Side-chain swaps in a nanobody against D-dopachrome decarboxylase

The target was D-dopachrome decarboxylase from Dermanyssoidea, possibly a single domain of it.

Target sequence: MPLCVLRTNLRHSAFGEDFHRLFSKCVADALNKPHEKVTVVLENEANMSRGGSKESTVWLTIESVGVFSAEKNKQISQTLRAHLRNLILVPENRVVITLRDLPKDELV

Starting nanobody (VHH): QVQLVESGGGLVRTGGSLRLSCAASGSISGFNMLKWYRQAPGLQREWIATIYKNFPNTYASSVEGRFTGSRENEETVYLYLNNLEPEDTAVYYCEVFDARRNDDYWGQGTQVTVSS

Predicted structure:
Amino acid sequence: MPLCVLRTNLRHSAFGEDFHRLFSKCVADALNKPHEKVTVVLENEANMSRGGSKESTVWLTIESVGVFSAEKNKQISQTLRAHLRNLILVPENRVVITLRDLPKDELV
Amino acid sequence: QVQLVESGGGLVRTGGSLRLSCAASGSISGFNMLKWYRQAPGLQREWIATIYKNFPNTYASSVEGRFTGSRENEETVYLYLNNLEPEDTAVYYCEVFDARRNDDYWGQGTQVTVSS
């Protein structure tokens, strides 16, 4: 069950009204998981910076059981970045993605 | 900086069709999406469609199947309004968001009036 938190300093209007549905499908595709198992939290208008700059920034955290590894994570990240580029326009060097493998017994 | 101008509104009978356009003063190729909204008198502005650059368009349930958007070129987007009903009477606006500036750009609106 993928758990997604997208944190950004972008305004709400930077996102399409169907963003939750569309992004959930993108995550399901990237992780090869059922769409109905994806949870998305959007935290927009955050007070955040990167490299000392408050320019537009996205920090995406995904937690899931049994999909992340050093071998898989590069491809997963590339797929997620391609999807994000289609849904929101933020410079690539200001998109941070963290992927966390969850132990099965920690997802109750 | 971009300026947007909507056009194509007018008076049409129930069941009729119109084509709205949103023309930009500069290129819109740098924006990943263009949104259409409408506002009827005394009501809040309602989202109706998002026209993506590289993704399938999405629509509010109230207009899905009747309204279709398309990107014509780097400066112009259309919204085709079909099978219009009196409830579609509103001022129609287009909007783009510039992520680099964290700013919205809005058009002035175009009036659509649907008579019985």

The site combined helix and loop residues, mainly in the target stretches N9 to L22 and R85 to P91, plus target S56. Numbering is sequential along each chain, with no antibody scheme, and all swaps are in the binder. Every structure and change in binding described here was computed, and none was measured.

1. R101E in CDR3 was predicted to leave binding about the same. Neither side chain made a lasting contact with the target, which probably explains why reversing the charge mattered so little. The starting design remained the current lead.

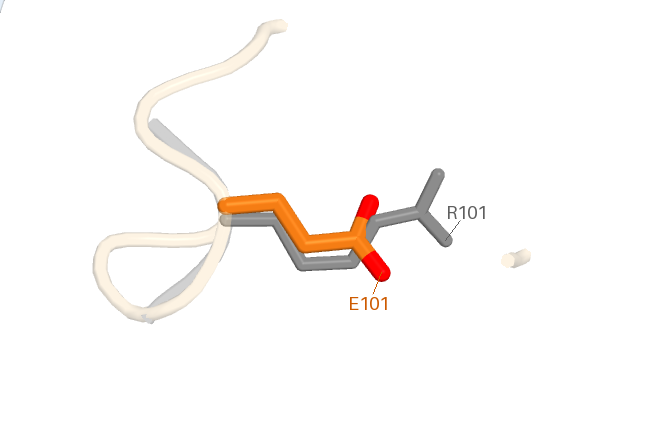
R101E, with the old side chain gray and the new one orange; target residues, blue in close-ups, are too distant to appear. Here and below, any dashes link polar atoms that lie close in one sampled model; only those that persist from model to model count as bonds in the text.

2. Y52L in CDR2 was predicted to impair binding and was dropped. Tyrosine had rested against target L22, whereas the shorter leucine only grazed target L22 and N86. Binder N32 traded its backbone partner from target L87 to R85, and binder N54 and T58 gained hydrogen bonds, but these apparently could not replace the ring's packing.

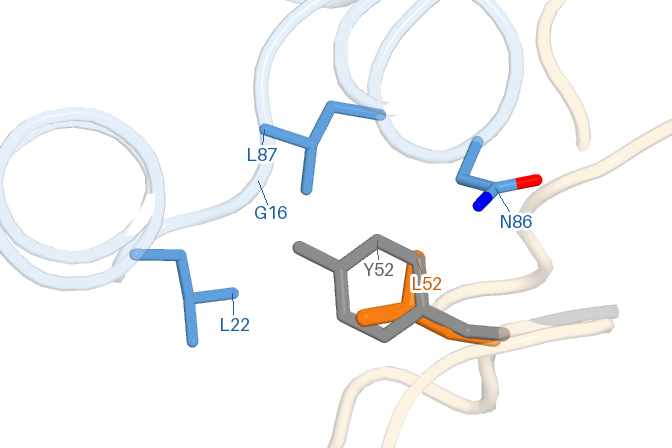
Y52L with target G16, L22, N86 and L87.

3. For Y52Q, the predicted effect was also negative. Glutamine gave up the packing on target L22 and merely brushed target D18. Binder T50 gained a hydrogen bond to target E17, while binder T58 stopped packing against target D18. A flexible amide seemed a poor substitute for a ring beside leucine, and Y52 stayed.

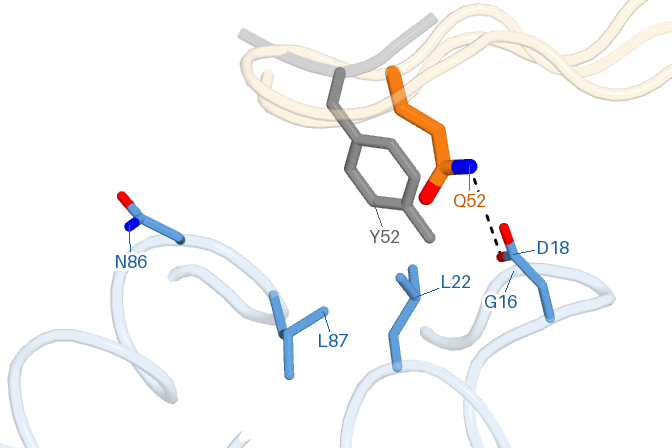
Y52Q with target D18, L22, N86 and L87.

4. N32Y/Y52L/F97P/D104Q, spanning all three CDRs, was predicted to impair binding severely and was discarded. The mutant could not be placed reliably on the target. Binder F97 had covered target L10, R11, S13 and A14, and proline would remove that ring and constrain the backbone, though its share of the loss is unknown.

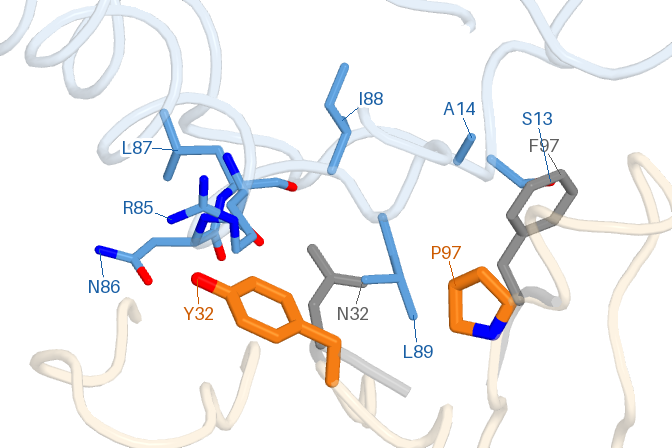
N32Y and F97P overlaid on the lead's pose, with target S13, A14 and R85 to L89.

5. N32Y/F97H/A99V/N102S, in CDR1 and CDR3, had a negative predicted effect and was not kept. Y32 hydrogen-bonded to the backbone of target A14 instead of L87, H97 bonded to target S13, and V99 reached target L89. However, positions 97 and 102 both let go of target L10, and serine lacked asparagine's side-chain bonds to the target backbone. Those losses may have outweighed the gains.

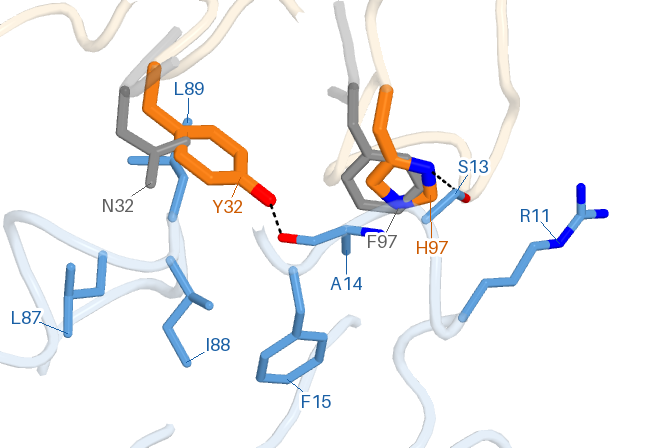
F97H and N32Y with target R11, S13, A14 and L87 to L89.

6. The predicted effect of N32H/Y52T/F55W/N102W, across the three CDRs, was strongly negative, so the lead stood. No trustworthy complex emerged. Both asparagines had donated hydrogen bonds to the target backbone, and both CDR2 rings had leaned on target L22, so several anchors were altered at once.

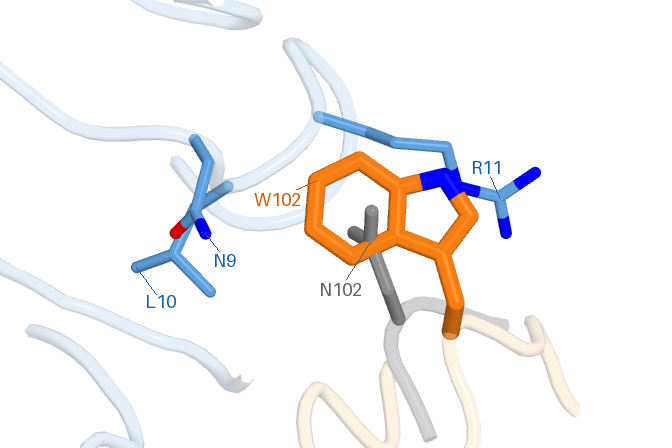
N102W with target N9, L10 and R11.

7. F31M/M33S/Y52N/T58A, in CDR1 and CDR2, was predicted to impair binding greatly and was rejected. Its binding geometry was uncertain. Smaller side chains replaced those lying against target A14 to G16, D18 and L22, plausibly leaving too little surface in contact.

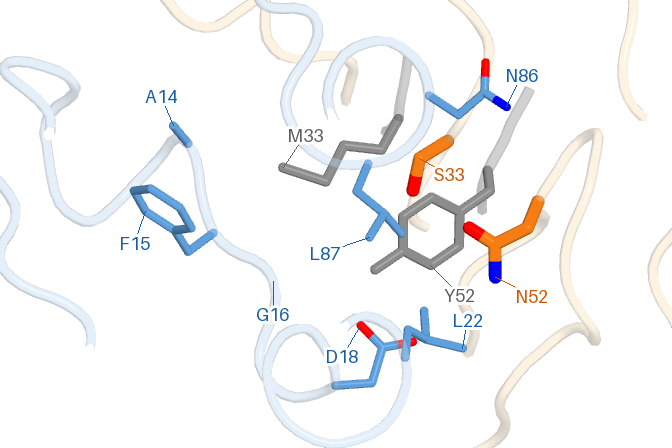
M33S and Y52N with target A14 to G16, D18 and L22.

8. G30L/K35L/F55L/A99L put leucines into every CDR, with a large negative predicted effect, and was set aside. The new contacts could not be modelled with confidence. Binder K35 had formed a salt bridge with target E17 and hydrogen bonds to the backbone of target S13 and F15, which a leucine side chain cannot do, although the other swaps may also have contributed.

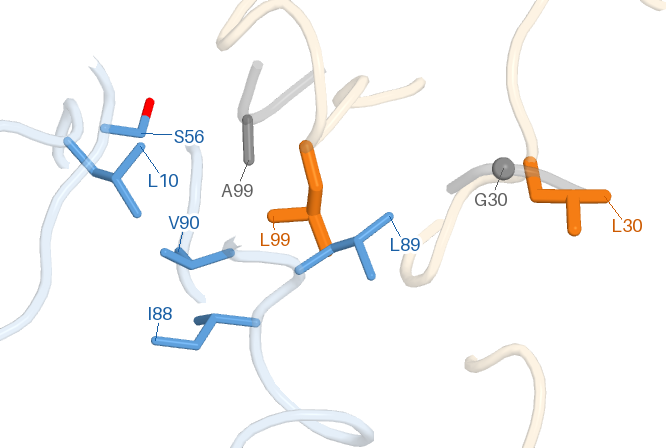
A99L and G30L overlaid on the lead's pose, with target L10, S56 and I88 to V90.

9. Y52L/F97G/R100N/N102R, in CDR2 and CDR3, was predicted to impair binding sharply, leaving the lead unchanged. No dependable placement was found. Besides carrying the already unfavorable Y52L, this mutant removed the ring and the amide that had held the target loop around L10 and R11, a likely further cost.

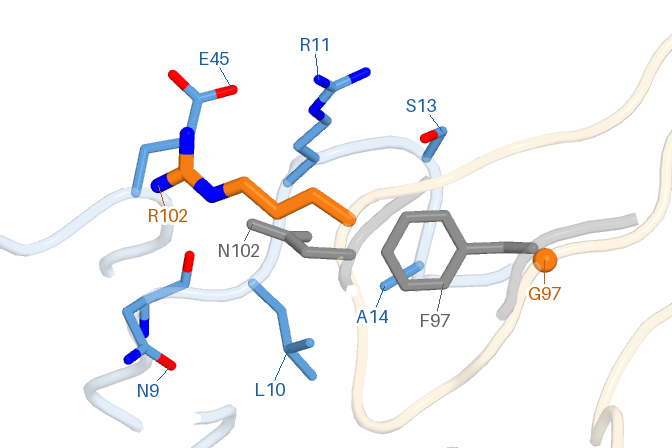
N102R and F97G overlaid on the lead's pose, with target N9 to R11, S13 and A14.

10. The predicted effect of M33I in CDR1 was neutral, and methionine stayed. It had lain along target A14, F15 and G16, while the branched isoleucine only skimmed that stretch and target L87. This suggests that close hydrophobic packing contributed little here.

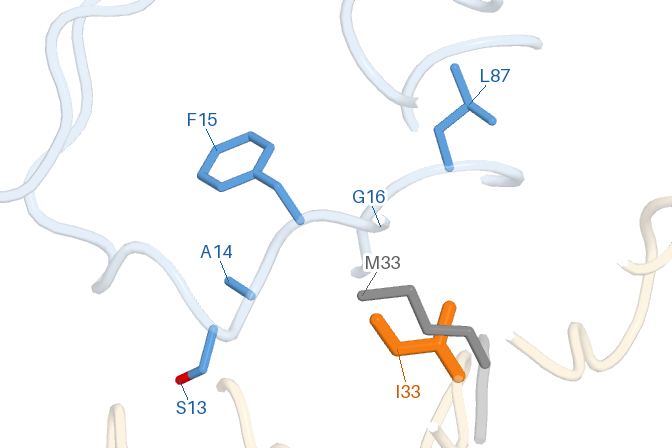
M33I with target S13 to G16 and L87.

11. G30L/F55I/T58E/R100N, touching each CDR, made no clear difference to predicted binding and was not adopted. I55 packed against target N86 in place of target L22 and L87. E58 hydrogen-bonded to the backbone of target E17 and D18 but brought its negative charge near that aspartate, so gains and costs may have cancelled. L30 and N100 stayed peripheral.

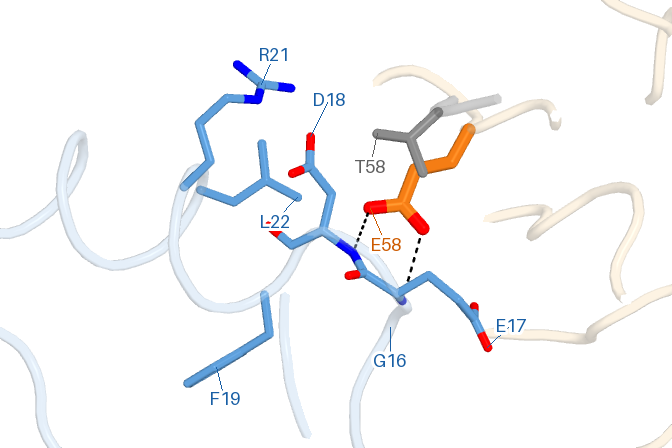
T58E with target E17, D18, R21 and L22.

12. N102Y in CDR3 was predicted to impair binding, so asparagine was retained. Tyrosine preserved the hydrogen bonds to the backbone of target N9 and R11 and the packing on target L10, and even added contact with target R11. The contacts do not explain this result.

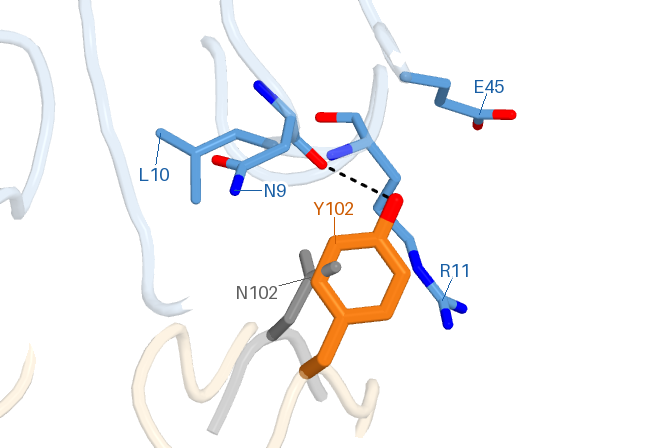
N102Y with target N9, L10, R11 and E45.

13. M33K in CDR1 was predicted to improve binding and became the current lead. Where methionine had only packed, lysine hydrogen-bonded to the backbone of target A14 and L87, bridging the two main stretches of the site. Its amine can donate to carbonyl oxygens, which may be why it helped where isoleucine had not. Binder W47, Y52 and T58 also gained contacts with target D18, while binder K35 lost its bond to target F15.

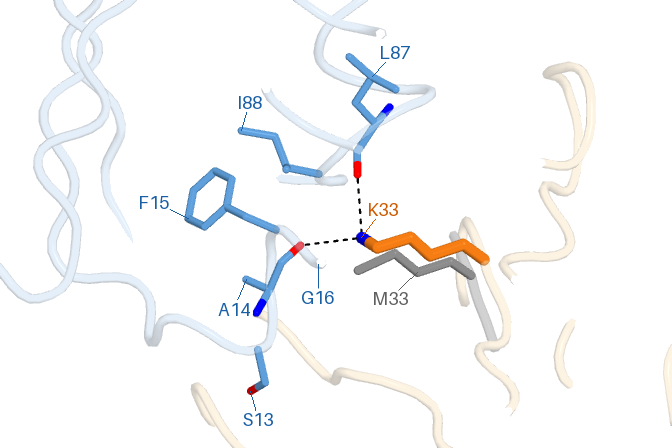
M33K with target S13 to G16, L87 and I88.

14. N32R/L34V/T58S/A99V had a positive predicted effect, and all four swaps were carried forward. In CDR1, R32 hydrogen-bonded to target N86 and packed against target L89 and R85, despite the latter's like charge, while V34 made no stable contact. S58 in CDR2 kept the bond to target D18 but lost threonine's packing on target L22. V99 in CDR3 retained the main-chain bond to target S56 and added hydrophobic contact with target L89. No single swap can be credited.

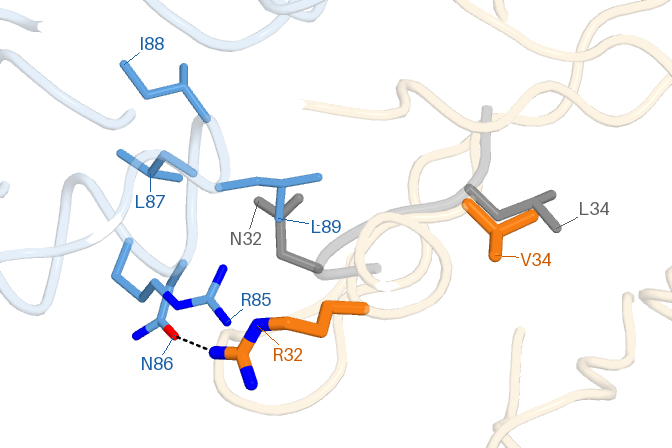
N32R and L34V with target R85 to L89.

15. Y52F/F55K/F97Y/D103N, in CDR2 and CDR3, was predicted to impair binding heavily and was dropped. The modelled complex was too uncertain to read. F52 lacked the hydroxyl for bonding to target D18, and K55 put a charge where phenylalanine had met target L22, C26, N86 and L87. Either could have contributed.

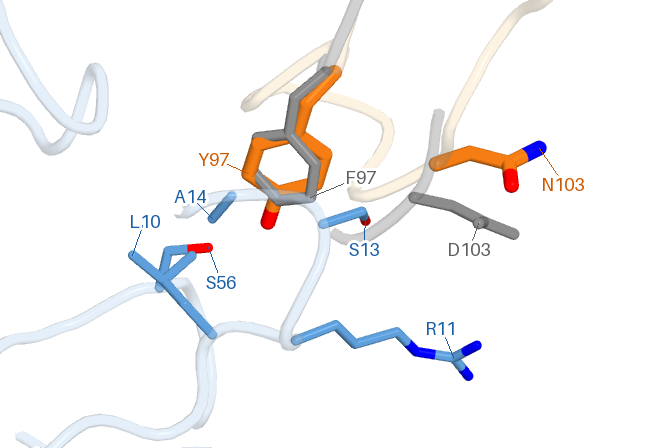
F97Y and D103N overlaid on the lead's pose, with target L10, R11, S13, A14 and S56.

16. For T50I/Y52I/F55M/F97L, again in CDR2 and CDR3, the predicted effect was strongly negative and the current lead held. The mutant had no well-defined position on the target. It remained hydrophobic but lost the rings facing target L22, L87 and L10, suggesting that shape mattered as well as greasiness.

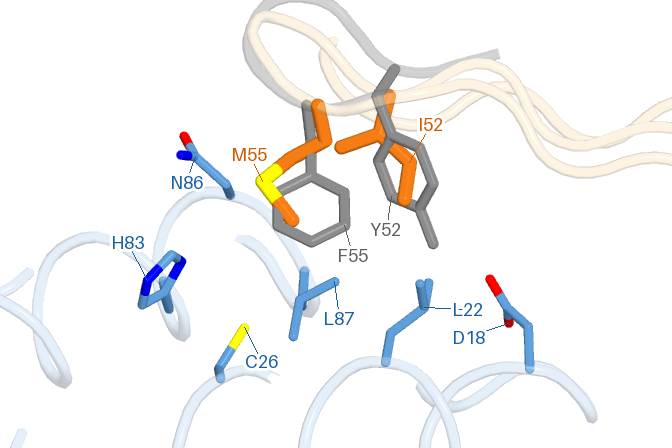
F55M and Y52I with target D18, L22, C26 and L87.

17. Y52R in CDR2 was predicted to impair binding and was not taken forward. Arginine formed a salt bridge with target D18 but surrendered tyrosine's packing on target L22 and L87. Binder N54 also lost its bond to target N86, and binder F55 its contact with target C26. As with leucine and glutamine, the missing ring seems the likeliest cause.

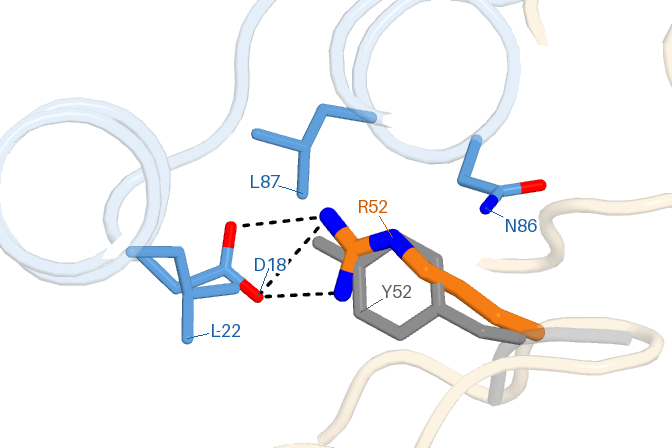
Y52R with target D18, L22, N86 and L87.

18. S29E/G30A/F55N/D104E was predicted to improve binding and was adopted. In CDR1, E29 formed a salt bridge with target R85 where serine had made no lasting contact, and A30 still just brushed target L89. E104 in CDR3 maintained the hydrogen bond to target S13. N55 in CDR2 gave up most of phenylalanine's packing and binder R32 lost its bond to target N86, while binder K33 and F97 gained packing on target L89 and R11, respectively. The salt bridge is a plausible contributor, but E29 was never tested alone.

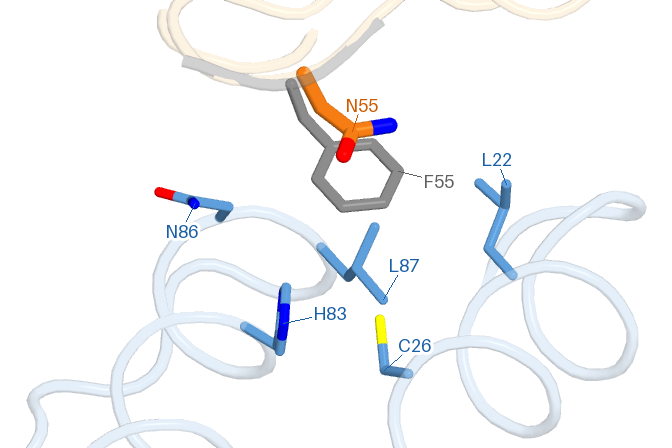
F55N with target L22, C26, H83, N86 and L87.

That last mutant was the best design overall, with a confidently modelled interface and much better predicted binding than the start. It carried S29E/G30A/N32R/M33K/L34V/F55N/T58S/A99V/D104E.

Final sequence: QVQLVESGGGLVRTGGSLRLSCAASGSIEAFRKVKWYRQAPGLQREWIATIYKNNPNSYASSVEGRFTGSRENEETVYLYLNNLEPEDTAVYYCEVFDVRRNDEYWGQGTQVTVSS

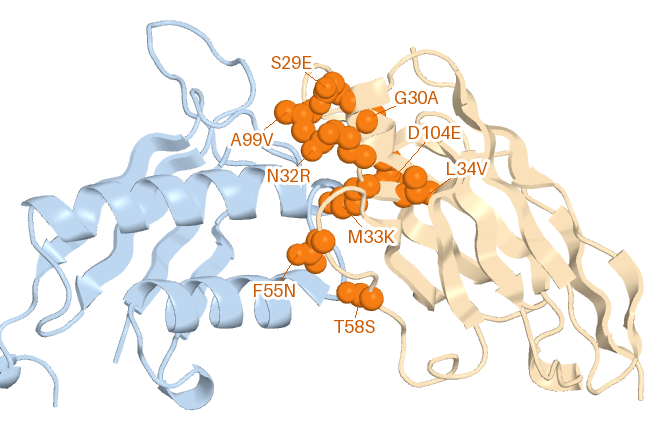
The final complex, with the target pale blue, the binder pale orange and side chains that differ from the start as orange spheres.

Against this target, the predictions favor hydrogen-bond donors for its exposed backbone and aromatic rings for its leucines. Single swaps give the firmest support to binder K33 bridging target A14 and L87, binder Y52 bonding to target D18 while covering target L22 and L87, and asparagine over tyrosine at binder 102. Evidence from combined swaps is weaker, but is consistent with binder F97 over target L10 to A14, valine at 99 beside target L89, a small hydroxyl residue at 58 for target D18, and acidic residues at 29 and 104 for target R85 and S13. Binder position 55 could do without its ring, and 101 tolerated either charge.

The predictions argue against replacing Y52, even to gain a salt bridge, and against combinations that disturb F97, N102 or K35, all of which lowered predicted binding.